Student: How does a nanobody grip a helical surface that mixes acidic side chains, a histidine, an arginine and small greasy patches? That is the problem posed by MarA, the bacterial multiple antibiotic resistance protein.

The target is: MSRRNTDAITIHSILDWIEDNLESPLSLEKVSERSGYSKWHLQRMFKKETGHSLGQYIRSRKMTEIAQKAEGK

The starting nanobody is: EVQLVESGGGLVQPGGSLRLSCAASGRTDGTISLGWYRQAPGKGRELVAGIRPLVGLIGYADSVKGRFTISRDNAKNTLYLQMNSLRPEDTAVYYCAFRIRRRVGGGSITFIYWGQGTLVTVSS

In silico complex, binder last:
């Protein structure tokens, strides 16, 4: 069994950081640099833990934020 | 505003159990993560266990996996940490935290709410 016991907690922390930084320049490269994991490892780990693509998650969250700003609330 | 109140800490012998509670009051809609953190004397605060409702992720720090269980009672708006097989190195102040995304003006902001902390001491 090669999966680390900390993968889920690592993804949890990464997602918290992403949500805290949606209004900054945010990219998969930046997440990789911040976390110390390669882009490939992050994407594999995220997909394994959640069933979803990390890159798509980041893009979707940024697009949602852009739409909310355009509403002018 | 959201207020979090932890309870359930105390002095316990190694091998014992405690259940921590974190009662939330106020508006908690929009919660994107909930978690228990701990801070031992002279150390930084570390995430022990967390829940992300939107993606269905529950995670534990390696040091507590298999011994601690995080759970949530939505009806009581309360987060729990069941701590079994306690060890001296689990001695710390335990904090709960909720991250809540809210619309503010022309955008969204993530607010982080912390409880006051509850002390857990594991000593023979």
């Amino acid at each position: 069994m090669s999966r680390r016991n900390t993968d889920a907690i690592t993804i949890h922390s990464i997602l918290d950081w992403i949500e805290d930084n949606l209004e900054s320049p945010l990219s998969l490269e930046k997440v990789s640099e911040r976390s110390g994991y390669s882009k490939w490892h992050l994407q594999r780990m995220f997909k394994k833990e959640t069933g979803h693509s990390l890159g798509q998650y980041i893009r979707s969250r940024k697009m949602t934020e852009i739409a909310q700003k355009a509403e002018g609330k | 505003e959201v207020q979090l109140v932890e309870s359930g800490g105390g002095l316990v012998q190694p091998g014992g159990s405690l259940r921590l509670s974190c009662a939330a009051s106020g508006r908690t809609d929009g919660t994107i993560s909930l978690g228990w953190y701990r801070q031992a004397p002279g150390k930084g605060r570390e995430l022990v266990a967390g829940i992300r409702p939107l993606v269905g992720l529950i995670g534990y720090a390696d040091s507590v996996k298999g011994r601690f269980t995080i759970s949530r009672d939505n009806a009581k708006n309360t987060l729990y940490l069941q701590m079994n097989s306690l060890r001296p190195e689990d001695t710390a102040v335990y904090y709960c935290a909720f991250r809540i995304r809210r619309r503010v003006g022309g955008g969204s902001i993530t607010f982080i709410y912390w409880g006051q902390g509850t002390l857990v001491t594991v000593s023979s």

Tutor: It has to accommodate charge and shape together. Every structure and binding outcome here is computed, not measured. Numbering runs sequentially along each chain, with no antibody scheme. Each trial changes the best binder so far, the incumbent.

Student: How would binding shift if the binder took on R52T?

Tutor: It is predicted to strengthen greatly. In CDR2, Arg52 lies against the target's His12 and Leu15 and forms a salt bridge with Asp16. Threonine keeps the packing without the bridge, and binder Leu54 gains contact with target Arg61. That bridge is evidently dispensable, though the contacts do not fully explain so large a gain. R52T is carried forward.

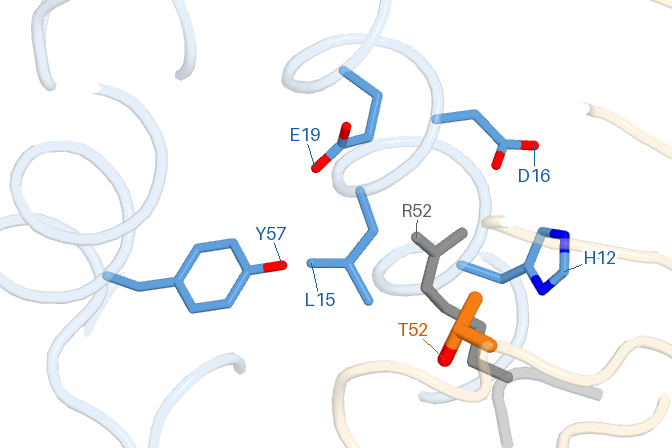
R52T near target His12, Leu15 and Asp16, with the old side chain gray, the new one orange and target residues blue. Dashes in these pictures mark polar contacts in a single prediction; the text goes by what most predictions agree on, which may be fewer bonds.

Student: Where does a variant with S33D, G50P and S108D stand against the incumbent?

Tutor: Far behind in the predictions, with no reliable docking arrangement. In the incumbent, Ser33 in CDR1 hydrogen bonds to target Asp16, Ser108 in CDR3 bonds to Glu23 and Glu65, and Gly50 in CDR2 grazes His12. The aspartates may be repelled by those acids, and proline may strain the backbone, but the causes cannot be separated.

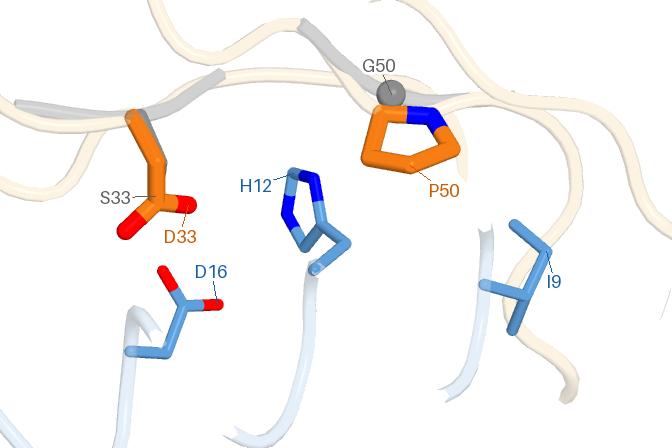
S33D and G50P, laid onto the earlier pose, near target Ile9, His12 and Asp16.

Student: Is G50S alone an improvement or a regression?

Tutor: A predicted regression. Serine packs against target His12 and hydrogen bonds to it, where glycine only brushes it. Meanwhile binder Thr52 trades its packing on His12 for a hydrogen bond. Perhaps even a small side chain at 50 disturbs the fit around that ring.

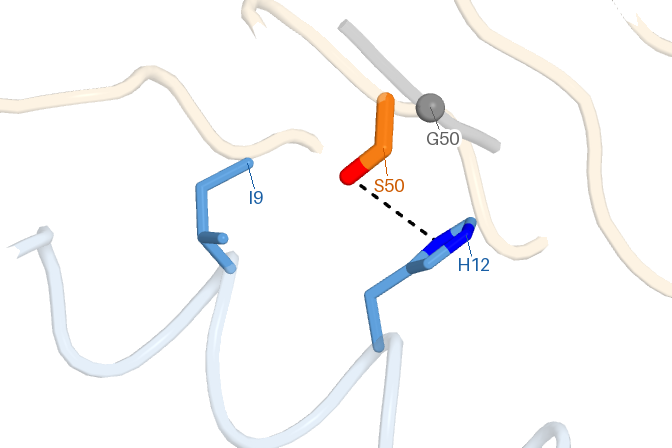
G50S beside target Ile9 and His12.

Student: Does L54Y compromise recognition of the target?

Tutor: Yes, modelled recognition suffers. Leu54 in CDR2 rests on target Arg61, whereas tyrosine only skims Arg61 and Tyr57. Binder Thr52 again swaps packing on His12 for a hydrogen bond. The rigid ring seems to settle here less well than leucine.

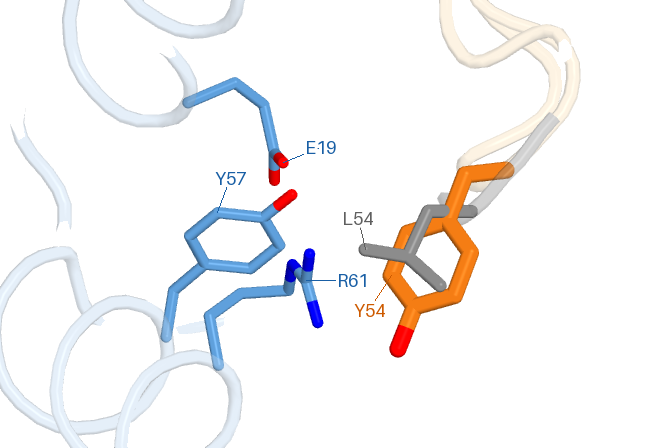
L54Y near target Glu19, Tyr57 and Arg61.

Student: What would I51L, L54Y and R99S together do to binding?

Tutor: It would likely weaken sharply, and no dependable pose emerges. Ile51 in CDR2 has only a glancing contact with target His12, but Arg99 in CDR3 forms salt bridges with Asp16 and Asp20, which serine cannot do. That loss is a suspect, alongside the already unfavorable Tyr54.

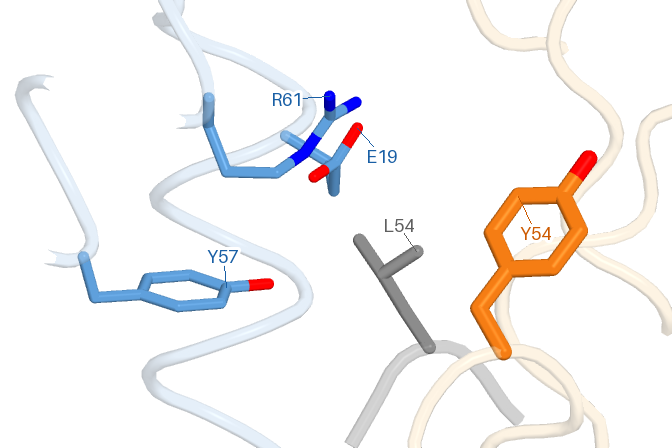
L54Y, laid onto the earlier pose, near target Glu19, Tyr57 and Arg61.

Student: Where does I32Y stand?

Tutor: Ahead of the incumbent, as computed. Ile32 in CDR1 packs against target Glu19. Tyrosine keeps that contact and adds a hydrogen bond to Asp20, so a ring tipped with a hydroxyl appears to suit this acidic stretch. Binder Ser33 also gains a bond to His12, and binder Arg103 one to Gln68. I32Y joins R52T in the incumbent.

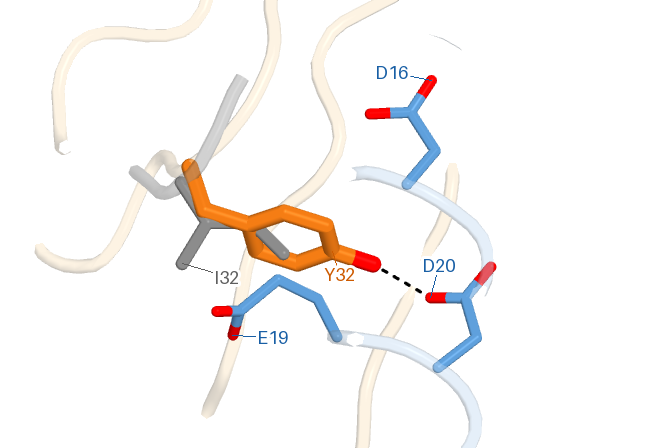
I32Y beside target Asp16, Glu19 and Asp20.

Student: Is Y32D a step forward or back?

Tutor: A step back, by prediction. Aspartate gives up the packing on target Glu19 and the bond to Asp20, and puts a negative charge near Asp16 and Glu19. Binder Thr110 loses its bond to Asp20 too. Repulsion and lost packing probably both contribute, so Tyr32 stays.

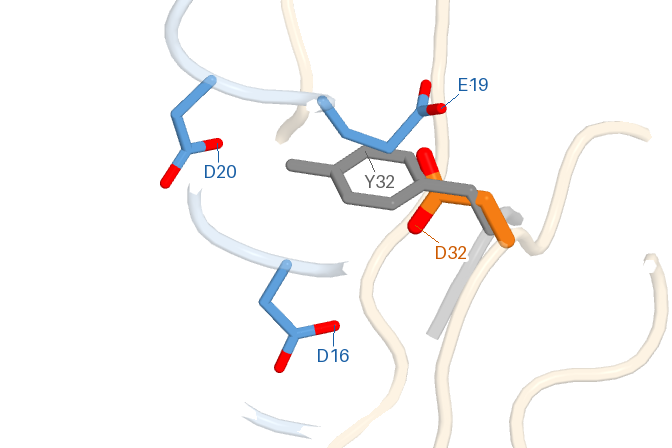
Y32D beside target Asp16, Glu19 and Asp20.

Student: Do T52L, R99H and G106R together compromise recognition?

Tutor: Yes, severely in the model, which finds no convincing pose. The changes replace Thr52 against target His12 and Leu15, Arg99 against Asp16 and Asp20, and CDR3's Gly106, which just reaches Lys69. Histidine is shorter than arginine and mostly neutral, so it is a doubtful partner for two acids, but no single change can be blamed.

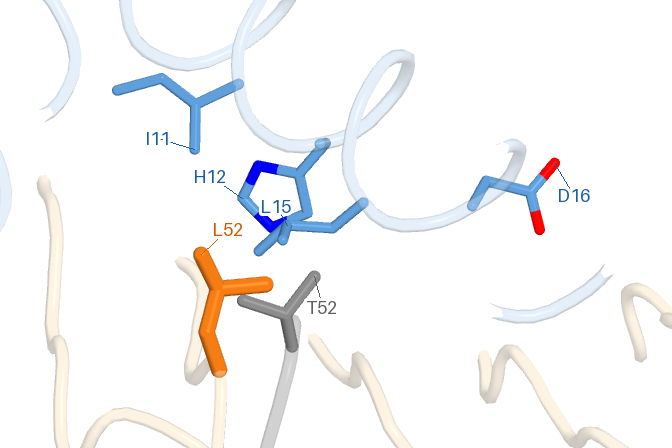
T52L near target Ile11, His12, Leu15 and Asp16.

Student: How would binding respond to Y32N, L34M and L54R?

Tutor: It is expected to weaken greatly. Asn32 hardly reaches target Glu19 and lacks tyrosine's bond to Asp20. Met34 in CDR1, like the leucine it replaces, only grazes His12. Arg54 still packs on target Arg61 but brings like charges together. Losing Tyr32 is a plausible cause, though not an isolated one.

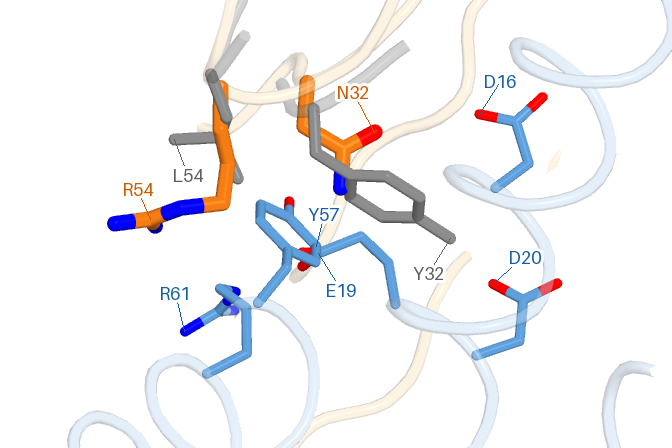
L54R and Y32N near target Asp16, Glu19, Asp20, Tyr57 and Arg61.

Student: Where does L54R stand on its own?

Tutor: About level with the incumbent in the predictions. Arginine keeps leucine's packing on target Arg61 and extends it to Tyr57, which may offset the nearby like charge. So this change alone does not account for the previous trial. Leu54 remains in the incumbent.

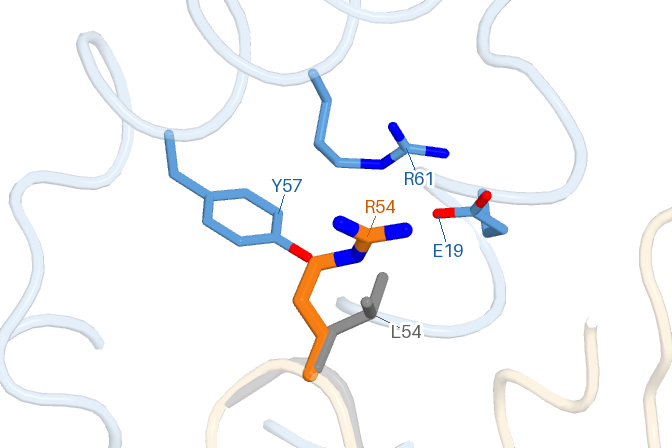
L54R near target Glu19, Tyr57 and Arg61.

Student: Is the combination of L34M, G50E and R103A an improvement or a regression?

Tutor: A large predicted regression, without a trustworthy pose. Arg103 in CDR3 normally forms a salt bridge with target Glu65 and hydrogen bonds to Gln68 and the Lys73 backbone, none of which alanine's methyl can supply. Glutamate also adds bulk and charge at 50, near target Ile9 and His12, where even serine is unfavorable. Either could matter, and Met34's share is unknown.

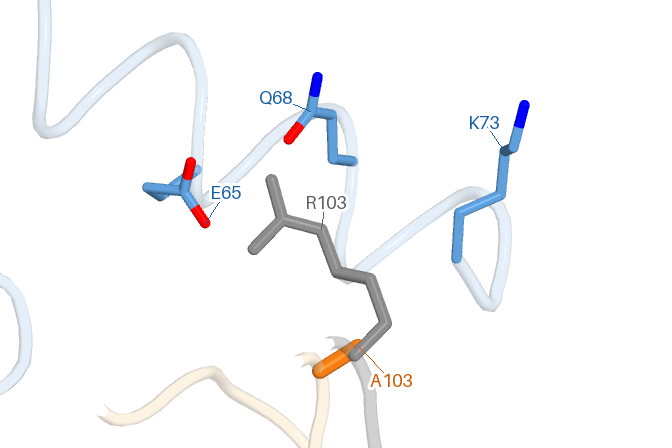
R103A, laid onto the earlier pose, near target Glu65, Gln68 and Lys73.

Student: Is recognition compromised by S33R, T52Q and R103H?

Tutor: Yes, it is computed to decline. Arg33 gains a salt bridge with target Asp16 but replaces serine's hydrogen bonds to His12 and Asp16. Gln52 keeps contact with Leu15 and loses His12. His103 reduces the Glu65 salt bridge to a hydrogen bond. Whichever matters most, a new salt bridge does not guarantee a better design.

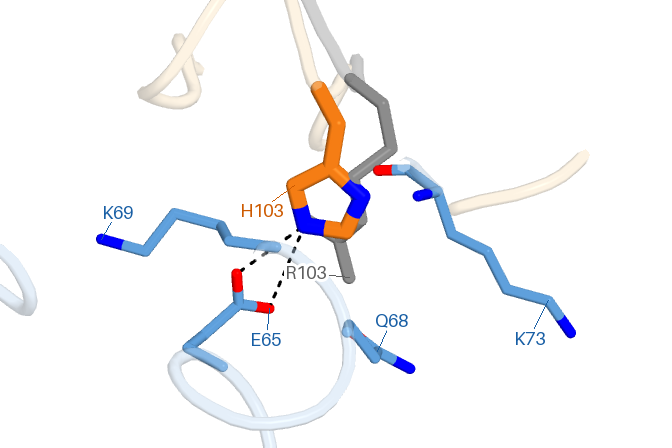
R103H near target Glu65, Gln68, Lys69 and Lys73.

Student: How would binding shift with L34M, T52Y and L54R?

Tutor: It would probably strengthen. Tyr52 keeps threonine's packing on target His12 and Leu15, extends it to Asp16 and hydrogen bonds to the Leu15 backbone. Arg54 now forms a salt bridge with Glu19 while lying against Tyr57 and Arg61. Met34 still only brushes His12. Since L54R alone is neutral, tyrosine is a tempting explanation, but it is never tested separately. All three changes are carried forward.

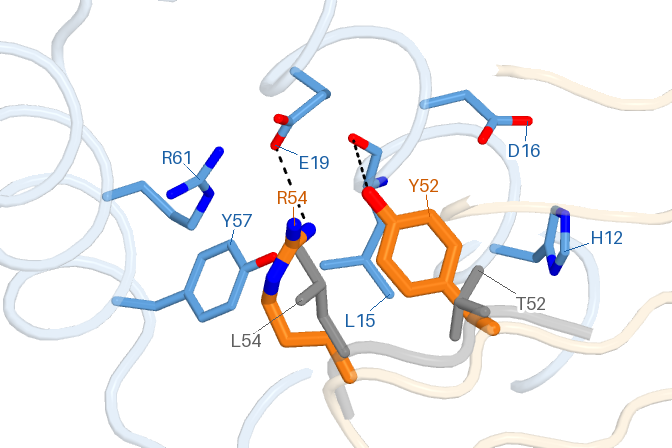
T52Y and L54R near target His12, Leu15, Asp16, Glu19, Tyr57 and Arg61.

Student: How does R99G compare with this incumbent?

Tutor: It falls far behind in the predictions, and no credible pose remains. Glycine removes the side chain that packs on target Asp16 and bridges both Asp16 and Asp20, and it may loosen the loop. This single change isolates the position and supports the earlier suspicion that Arg99 is an anchor.

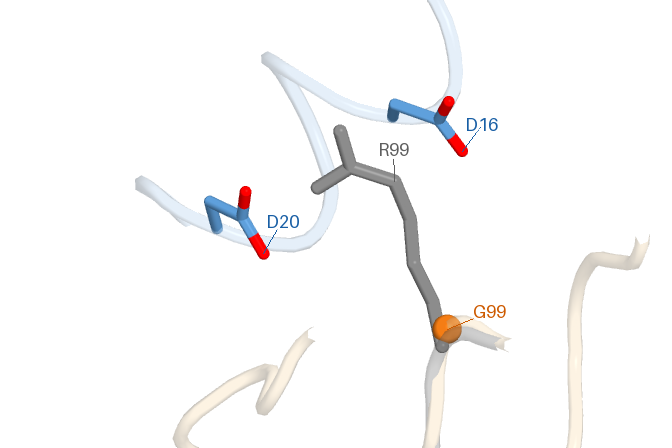
R99G, laid onto the earlier pose, near target Asp16 and Asp20.

Student: Is G59D an improvement or a regression?

Tutor: A large regression, as modelled. Gly59 in CDR2 sits lightly against target Ala8 and Ile9. Aspartate packs on His12, but three other contacts disappear: binder Leu47 with target Ile9, binder Leu57 with Ala8, and binder Lys65 with Asn5. A charged side chain here may push the binder off this largely nonpolar patch.

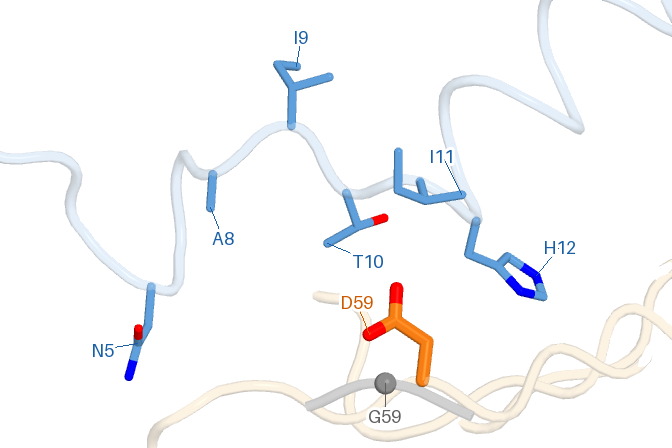
G59D near target Asn5, Ala8, Ile9 and His12.

Student: Do S33R, Y52E and R99H compromise recognition?

Tutor: Yes, predicted recognition drops steeply, with no reliable pose. The binder gives up Ser33's bonds to target His12 and Asp16, Tyr52's broad packing and Arg99's salt bridges. Glu52 would also bring negative charge near Asp16. Losing Arg99 might suffice, but the contributions are entangled.

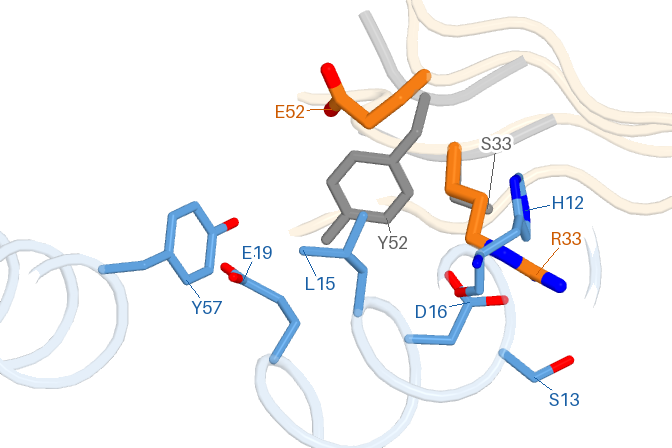
Y52E and S33R, laid onto the earlier pose, near target His12, Leu15, Asp16 and Glu19.

Student: Which design comes out best overall?

Tutor: The one carrying I32Y, L34M, R52Y and L54R relative to the start. Its predicted binding is far better than the starting nanobody's, and its interface is modelled with confidence.

Its sequence is: EVQLVESGGGLVQPGGSLRLSCAASGRTDGTYSMGWYRQAPGKGRELVAGIYPRVGLIGYADSVKGRFTISRDNAKNTLYLQMNSLRPEDTAVYYCAFRIRRRVGGGSITFIYWGQGTLVTVSS

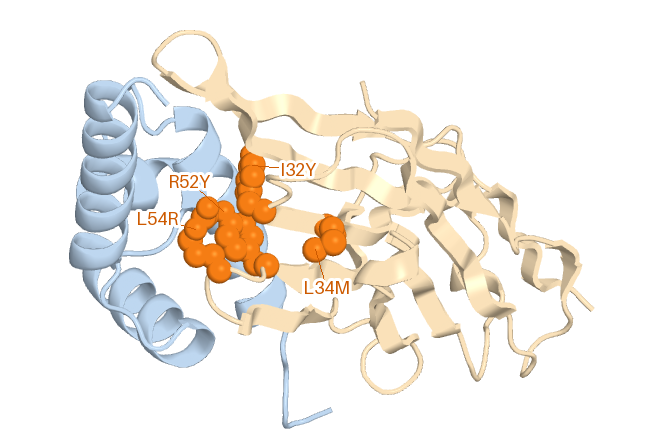
The final complex, with the target pale blue, the binder pale orange and side chains that differ from the start as orange spheres.

Student: So what does this target want from a binder?

Tutor: The predictions favor arginine at binder position 99, bridging target Asp16 and Asp20. Around it, they favor tyrosine at 32, spanning Glu19 and Asp20, and an uncharged residue at 52 that packs on both His12 and Leu15, with tyrosine there in the best design. Position 54 accepts leucine or arginine against target Arg61 more readily than tyrosine.

The best design also uses Ser33 to bond to target His12 and Asp16, Arg101 and Arg103 to pair with Glu65, and binder Leu47, Val55 and Leu57 for nonpolar packing, although none of these is tested singly.

The predictions argue for keeping glycine at binder positions 50 and 59, and against removing Arg99 or placing acids beside the target's Asp16, Glu19 and Asp20. They also caution against prizing a new hydrogen bond or salt bridge that comes at the cost of the surrounding fit.